Student: A tyrosine on one strand of the target, a bacterial nuclear transport factor 2 family protein, offers both a ring to pack against and a hydrogen-bonding group. A 68-residue minibinder lies across it.

The target sequence: MSRPLSEILRLENRLMQADQNNDLRAIADLIAEDALISTPLGTTMRKSDVMDALLSAGESFFSRYERSELTLKEYASTIVVNCMIDLENASFSGLYRFTRVWTQIQGGWQVIAGNITARHEVVH

The starting binder: SREERLERIAEYRQELAEFEAFEEEYAREARERGEDPEEAKARFRAEYGPFFLMITEARLKKDERALQ

This is the structural model for those sequences.
């Protein structure tokens, strides 16, 4: 595994733990200020939208957060990540496909784009 | 501006109301098929609600607090 792939795997694990533990600072550090993220409804959100929503959600975002099918593809200074996440909170429960685009900026890595698609239910 | 903020609040409220209207229509259709309408609402929210609802409600609350 290349050094960039190993680093992104580490950062992806850090993101997962941050989501599981409501660590807003870790999430904010890893998302680029100009990142664009698409929701399952097809709306676009920016980093400020993500941060405002997480702050409004309070102490715990998810009661279930189980990642699977993690795939990383390296291209020059960019790594595309795709995974499945089984999510539950007070508002919804379901299985979602996540795509994240990481790029190397000033010696660090940040998410610059993301897409979230709902999957029809597979019983877990 | 205050006027721009009021326009955004109206927009967010309309978006939430439209989502709820589609959710109720989805549930009504499920009932007509003999399905549980509350399970249908849960499926609708799982399909279309993630992050959109949380973001829109947060935007609304932020602008509402700023008016006070």
């Amino acid at each position: 595994m290349s050094r960039p792939l190993s680093e992104i795997l580490r950062l992806e694990n850090r993101l997962m733990q941050a989501d599981q533990n409501n660590d807003l600072r870790a999430i904010a550090d890893l998302i680029a200020e100009d990142a664009l993220i698409s929701t399952p409804l097809g709306t676009t959100m920016r980093k400020s939208d993500v941060m405002d929503a997480l702050l409004s959600a309070g102490e715990s975002f998810f009661s279930r957060y189980e990642r699977s099918e993690l795939t990383l593809k390296e291209y020059a200074s960019t790594i595309v990540v795709n995974c499945m996440i089984d999510l539950e909170n007070a508002s919804f429960s379901g299985l979602y496909r996540f795509t994240r685009v990481w790029t190397q900026i000033q010696g660090g890595w940040q998410v610059i784009a993301g897409n979230i698609t709902a999957r029809h239910e597979v019983v877990h | 501006s205050r006027e721009e903020r009021l326009e955004r609040i109206a927009e967010y409220r309309q978006e939430l109301a439209e989502f709820e209207a589609f959710e109720e229509e989805y549930a009504r259709e499920a009932r007509e098929r003999g399905e549980d309408p509350e399970e249908a609402k849960a499926r609708f929210r799982a399909e279309y609600g993630p992050f959109f609802l949380m973001i829109t409600e947060a935007r609304l609350k932020k602008d509402e607090r700023a008016l006070q």

How do they meet?

Tutor: That tyrosine, target Y96, hydrogen-bonds to the backbone of binder A46. The binder's second helix covers a hydrophobic patch including target P40, L41, M45 and F92, while its R59 and K62 form salt bridges with target D49 and D52. Every structure and binding outcome here is a prediction, with no measurement behind it. Replacements are in the binder's second helix unless noted, and each trial is compared with the parent sequence, the best design so far.

Student: The first trial is F52L/I55P/R59W. F52 rests on target L41 and T43, I55 on M45 and D49, and R59 pairs with D49. Is predicted affinity enhanced?

Tutor: No, diminished, and no reliable complex emerges. Losing a salt bridge while reshaping two packing residues may be too much, but the effects cannot be separated. The parent stays.

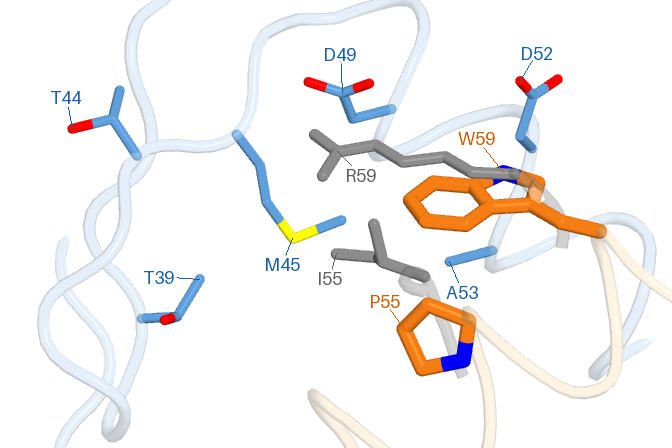
R59W and I55P near target M45, D49 and D52, with old side chains gray, new ones orange and target residues blue. These views use one predicted model apiece and draw its polar contacts as dashes; some don't hold up in repeat predictions, and the text doesn't count them.

Student: In E47L, the glutamate only grazes target P40, A118 and H120. Would the variant bind more weakly or more strongly?

Tutor: Much more strongly, the prediction says, so it becomes the parent. Leucine just brushes target P40 and L41, but the binder shifts: R45 and E57 hydrogen-bond to target S91, M54 reaches F92, and F52 loses its contacts. Removing a charge from a nonpolar edge plausibly permits better seating.

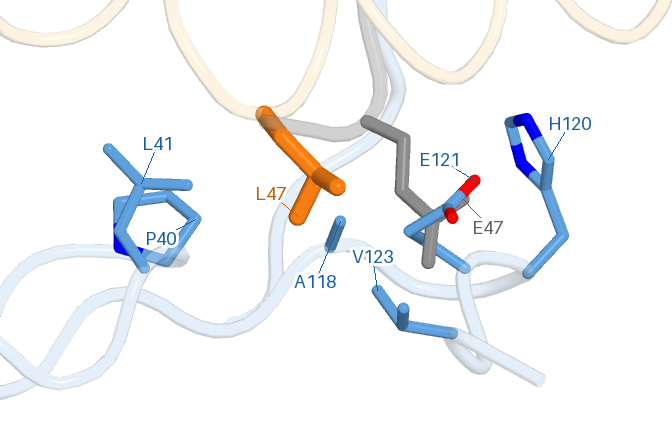
E47L beside target P40, L41, A118 and H120.

Student: Explain what R43K/F52Y/I55M does. R43 skims target H120, F52 now has no stable partner, and I55 lies on target M45 and A53.

Tutor: It greatly impairs predicted binding and is dropped. K43 and M55 keep the same neighbors, and Y52 finds none, so the contacts leave the loss unexplained.

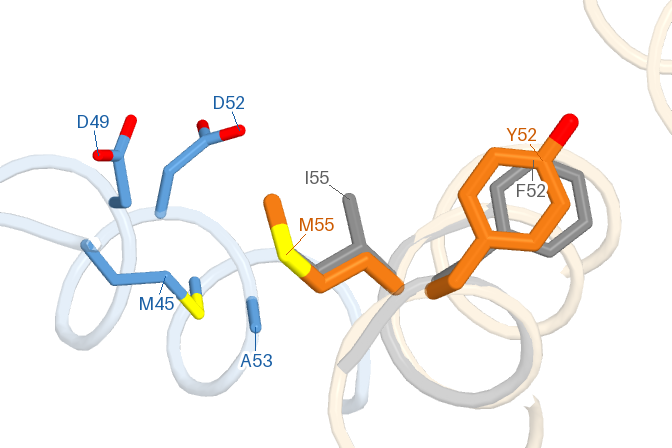
I55M and F52Y with target M45, D49, D52 and A53.

Student: Take R45K/R59K/R65H. R45 hydrogen-bonds to the backbone of target S91, R59 now pairs with D52, and R65 has no lasting contact. Does predicted affinity rise?

Tutor: No, it falls, and the parent stands. The binder moves, K45 loses the hydrogen bond, and H65 stays unengaged. K59 pairs with target D49 but approaches the positive target R46. Lost hydrogen bonding and repulsion could both contribute.

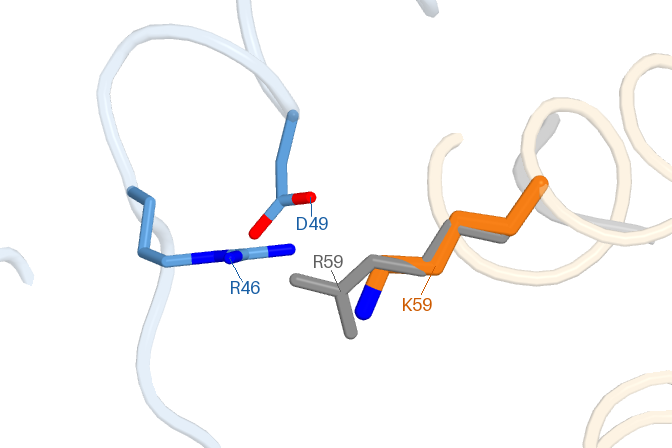
R59K near target R46 and D49, with the old binder laid onto the new pose.

Student: F51L changes a ring nestled among target T39, M45, V50 and I116. Weaker or stronger?

Tutor: Far weaker, most likely, with no dependable pose, so phenylalanine stays. Leucine is hydrophobic too, but presumably too small to fill this hollow as the flat ring does.

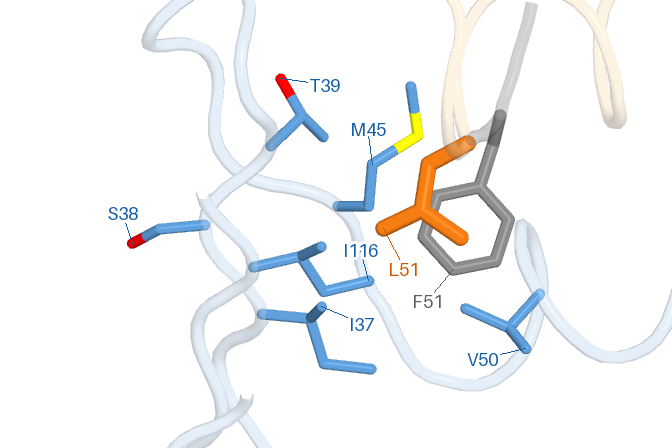
F51L among target T39, M45, V50 and I116.

Student: What does F52Y/I55M do with R43 left in place? Again, F52 is unengaged and I55 meets target M45 and A53.

Tutor: It impairs predicted binding and is discarded, although Y52 reaches target L41 and M55 adds D49. Extra contacts need not mean a better fit. The loss is smaller than with R43K included, suggesting that arginine matters at 43.

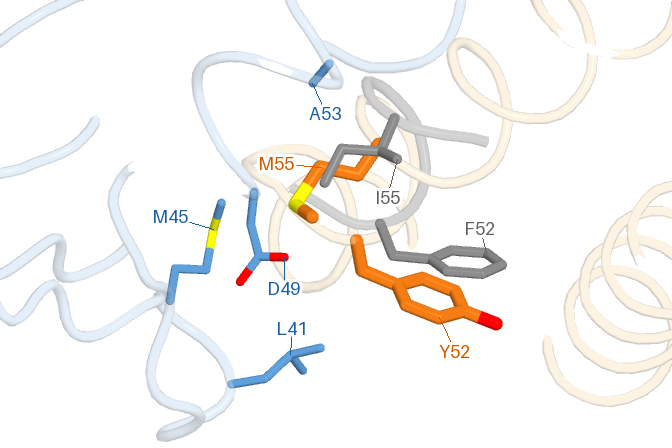
I55M and F52Y near target L41, M45, D49 and A53.

Student: In R33K/M54R, R33 sits in the first helix without a steady target partner, while M54 nestles against target F61, F62 and F92. Is affinity predicted to improve?

Tutor: No, it drops sharply, no trustworthy complex forms, and the parent remains. Burying a charge among phenylalanines is the likely problem, though R33K is not tested separately.

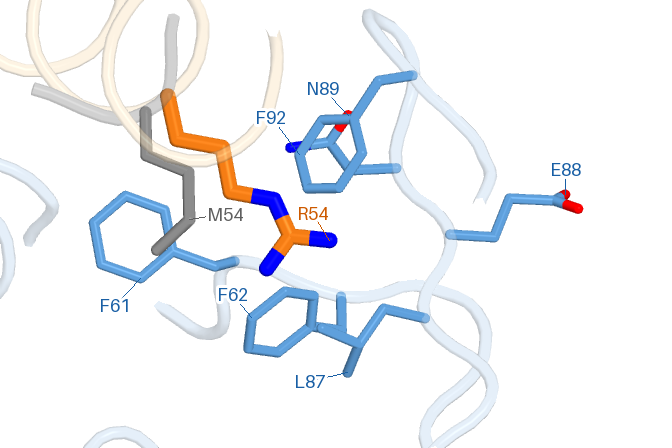
M54R near target F61, F62 and F92, with the variant laid onto the parent's pose.

Student: Y26F/F51Q/M54F alters an unengaged first-helix tyrosine, the ring on target M45 and I116, and the methionine among the target's phenylalanines. Would it bind more weakly or more strongly?

Tutor: Probably neither; the predictions are roughly equal, so the parent is kept. F26 stays unengaged. In a shifted pose, Q51 meets target L41 and hydrogen-bonds to T43, while F54 contacts A53, F61 and F92. These may compensate for the missing ring at 51.

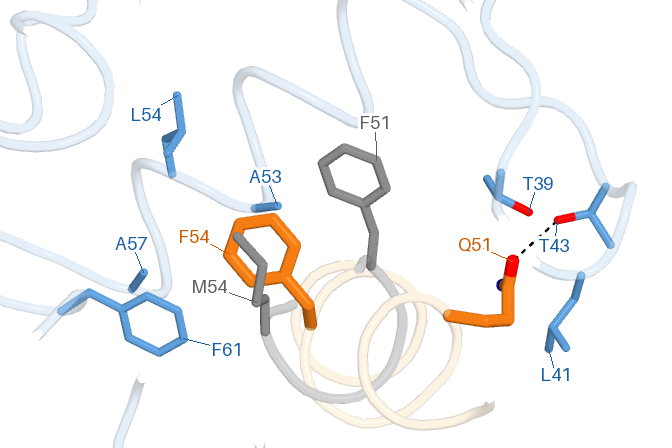
M54F and F51Q with target L41, T43, A53 and F61.

Student: Explain the effect of R43D, where the arginine only brushes target H120.

Tutor: It severely impairs predicted binding, leaves no credible pose, and is dropped. Aspartate might be repelled by nearby target E121. Charge may not be everything, since lysine also seems unfavorable here.

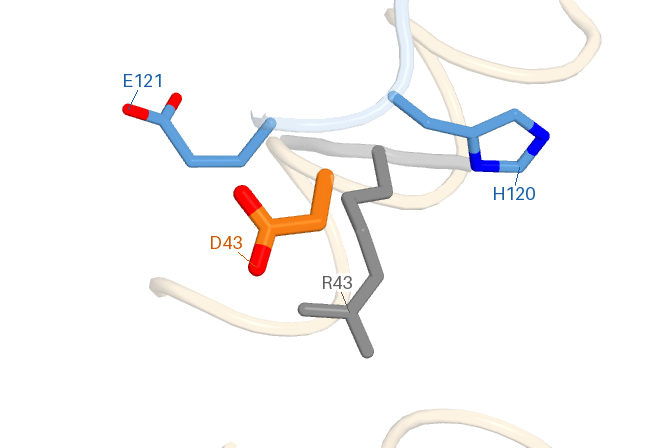
R43D beside target H120 and E121.

Student: Now F52Y alone, replacing a ring with no steady contact. Is predicted affinity enhanced?

Tutor: No, diminished, so F52 stays. Tyrosine settles on target L41 and T43, but the binder shifts. R45 loses its bond to target S91, and the backbone bond to target Y96 passes from A46 to L47. The new contacts apparently come at the expense of a better arrangement.

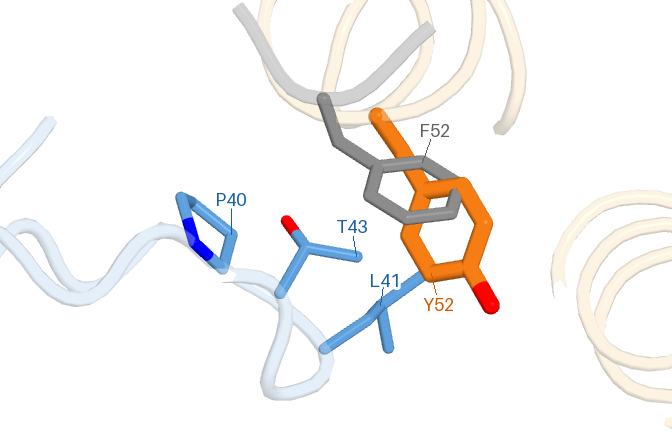
F52Y near target P40, L41 and T43, with the old binder laid onto the new pose.

Student: A58G removes a methyl group resting on target S56. Weaker or stronger?

Tutor: Much weaker, by the prediction, and the parent holds. Glycine hardly reaches S56, the pose moves, and R45 loses its hydrogen bond. In this parent, the methyl may help position the helix.

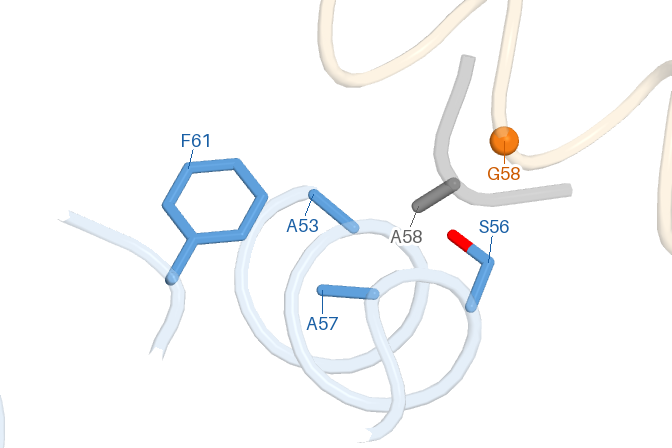
A58G near target A53, S56, A57 and F61.

Student: What does E57K do, given that the glutamate hydrogen-bonds to target S91?

Tutor: It strongly impairs predicted binding and is set aside. Lysine only skims S91, and R45's bond to that residue disappears too. Lysine cannot accept a hydrogen bond as glutamate can, which may unsettle this edge.

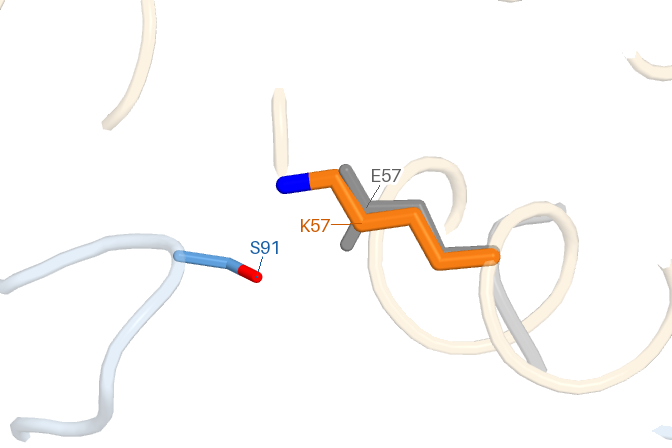
E57K beside target S91, with the old binder laid onto the new pose.

Student: L47F replaces the leucine lightly touching target P40 and L41. Does predicted affinity increase?

Tutor: No, it falls steeply, without a reliable pose, so leucine stays. Hydrophobicity alone seems insufficient; a rigid ring may be too bulky beside this loop.

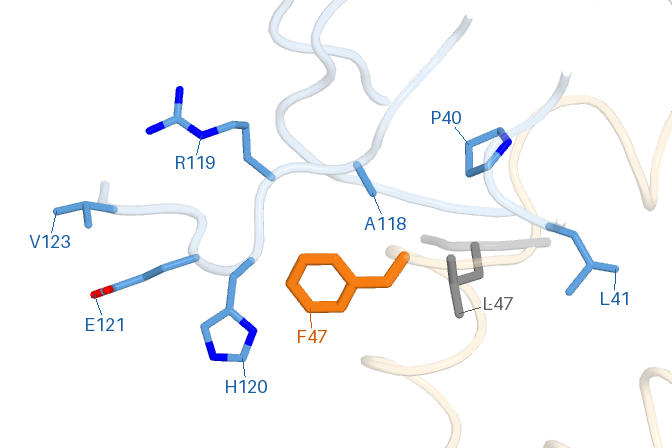
L47F near target P40, L41, A118 and H120.

Student: Consider P50A/I55P/A58G. P50 lies on target F92 and Y96, I55 on M45 and A53, and A58 on S56. Would binding be weaker or stronger?

Tutor: Stronger, most likely, and this becomes the parent. A50 retains target F92, P55 retains A53, and G58 grazes D52, L55 and S56. The binder repositions, F51 trading target M45 for P40 and L41, and E57 giving up its hydrogen bond. Smaller side chains may let the helix settle differently. No single replacement earns the credit, and A58G, unfavorable alone, evidently depends on context.

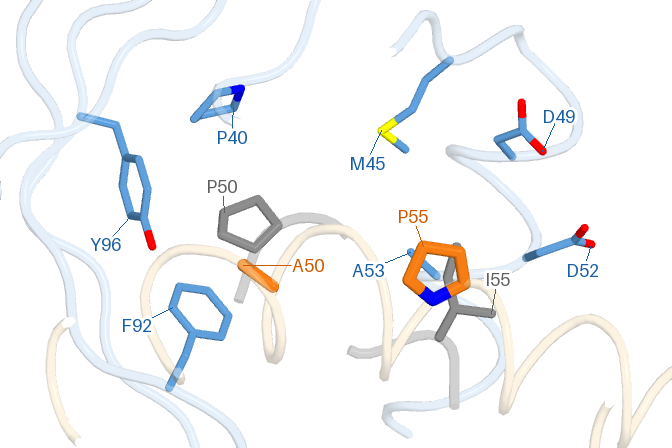
P50A and I55P near target M45, A53, F92 and Y96.

Student: Explain what L47E/G58A does. L47 now sits against target P40, and G58 skims D52, L55 and S56.

Tutor: It greatly impairs predicted binding, yields no convincing complex, and is dropped. Returning a charge beside P40 probably hurts, in keeping with the E47L trial, although alanine might also crowd the new pose.

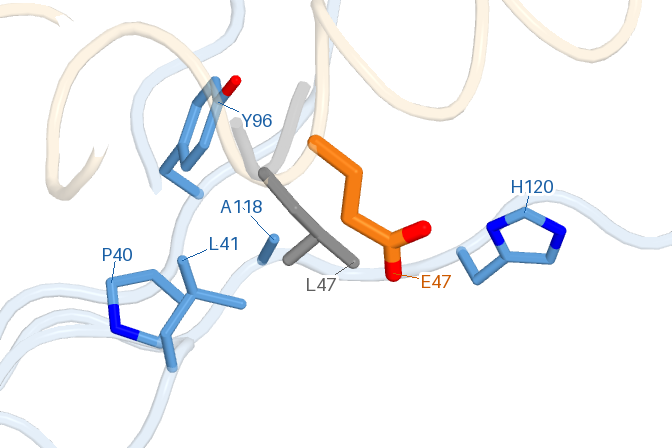
L47E near target P40, L41 and Y96.

Student: In G49I/A50P, G49 scarcely reaches target S91 and F92, while A50 rests on F92. Is predicted affinity enhanced?

Tutor: Yes, enhanced, making this the parent. I49 packs against target S91 and F92, and the restored proline keeps F92, though R45 and M54 lose their hold on that loop. Isoleucine plausibly covers surface that glycine leaves bare, but proline may contribute too.

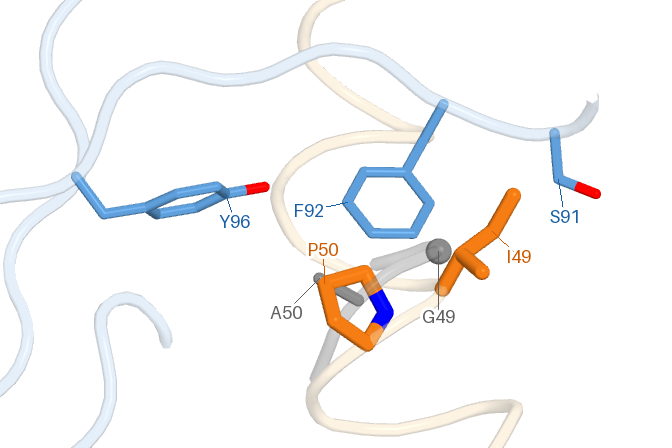
A50P and G49I with target S91, F92 and Y96.

Student: For R45M/R65Y, R45 now only brushes target S91 and F92, and R65 grazes target L55. Weaker or stronger?

Tutor: Probably neither; predicted binding is about equal, and the parent stays. M45 makes the same faint contacts and Y65 makes no stable ones. With R45's hydrogen bond already gone, there seems little to lose.

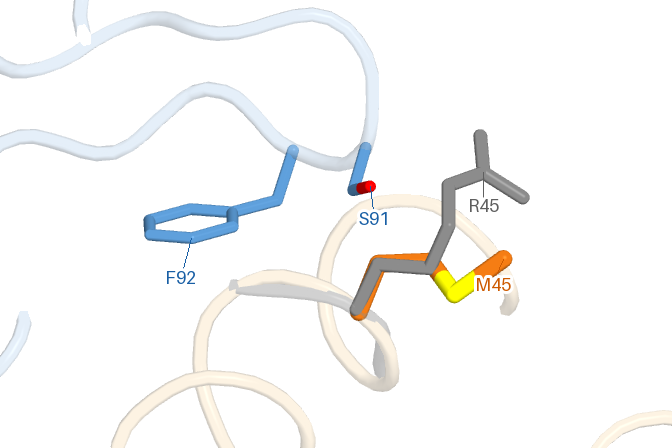
R45M beside target S91 and F92.

Student: What does L47Y/F51L/M54F do? L47 meets target P40, F51 contacts T39, P40, L41, Y96 and I116, and M54 lies on A53, A57 and F61.

Tutor: It sharply impairs predicted binding, with no dependable pose, and is discarded. A ring at 47 and leucine at 51 were each unfavorable earlier, so both are suspects; M54F's share is unknown.

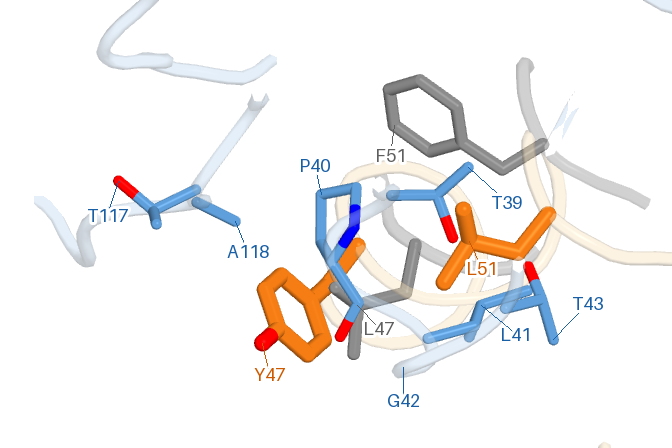
F51L and L47Y near target T39, P40 and L41, with the variant laid onto the parent's pose.

Student: Which design comes out best overall?

Tutor: The one carrying E47L/G49I/I55P/A58G relative to the start, with P50 restored. It is predicted to bind far better than the starting binder, through a confidently modelled interface.

Its sequence: SREERLERIAEYRQELAEFEAFEEEYAREARERGEDPEEAKARFRALYIPFFLMPTEGRLKKDERALQ

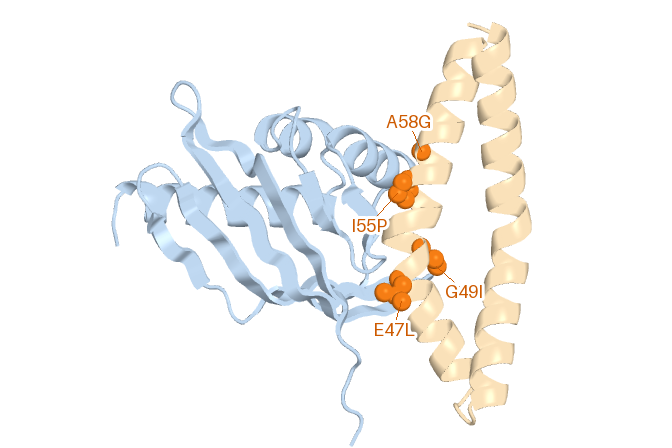
The final complex, with the target pale blue, the binder pale orange and side chains that differ from the start as orange spheres.

Student: So what does this target want from a binder?

Tutor: The predictions favor a closely fitted hydrophobic helix face with polar contacts around it. Binder F51 sits centrally, against target T39, P40, L41, Y96 and I116. Leucine suits position 47 beside target P40, Y48 covers L41, and I49 and P50 meet F92. Position 54 favors a hydrophobic side chain against target F61, and compact P55 and G58 work in combination near the target's helix.

Around that core, the favored design keeps the A46 backbone bond to target Y96 and positive side chains at 59 and 62, facing target D49 and D52, while K61 hydrogen-bonds to the backbone of target L55. The predictions argue against glutamate or an aromatic ring at 47, leucine at 51, tyrosine at 52 and replacing R43, and probably against a charge at 54. The preferences at 45, 57 and 58 appear to depend on the pose, so they need reconsidering whenever the helix moves.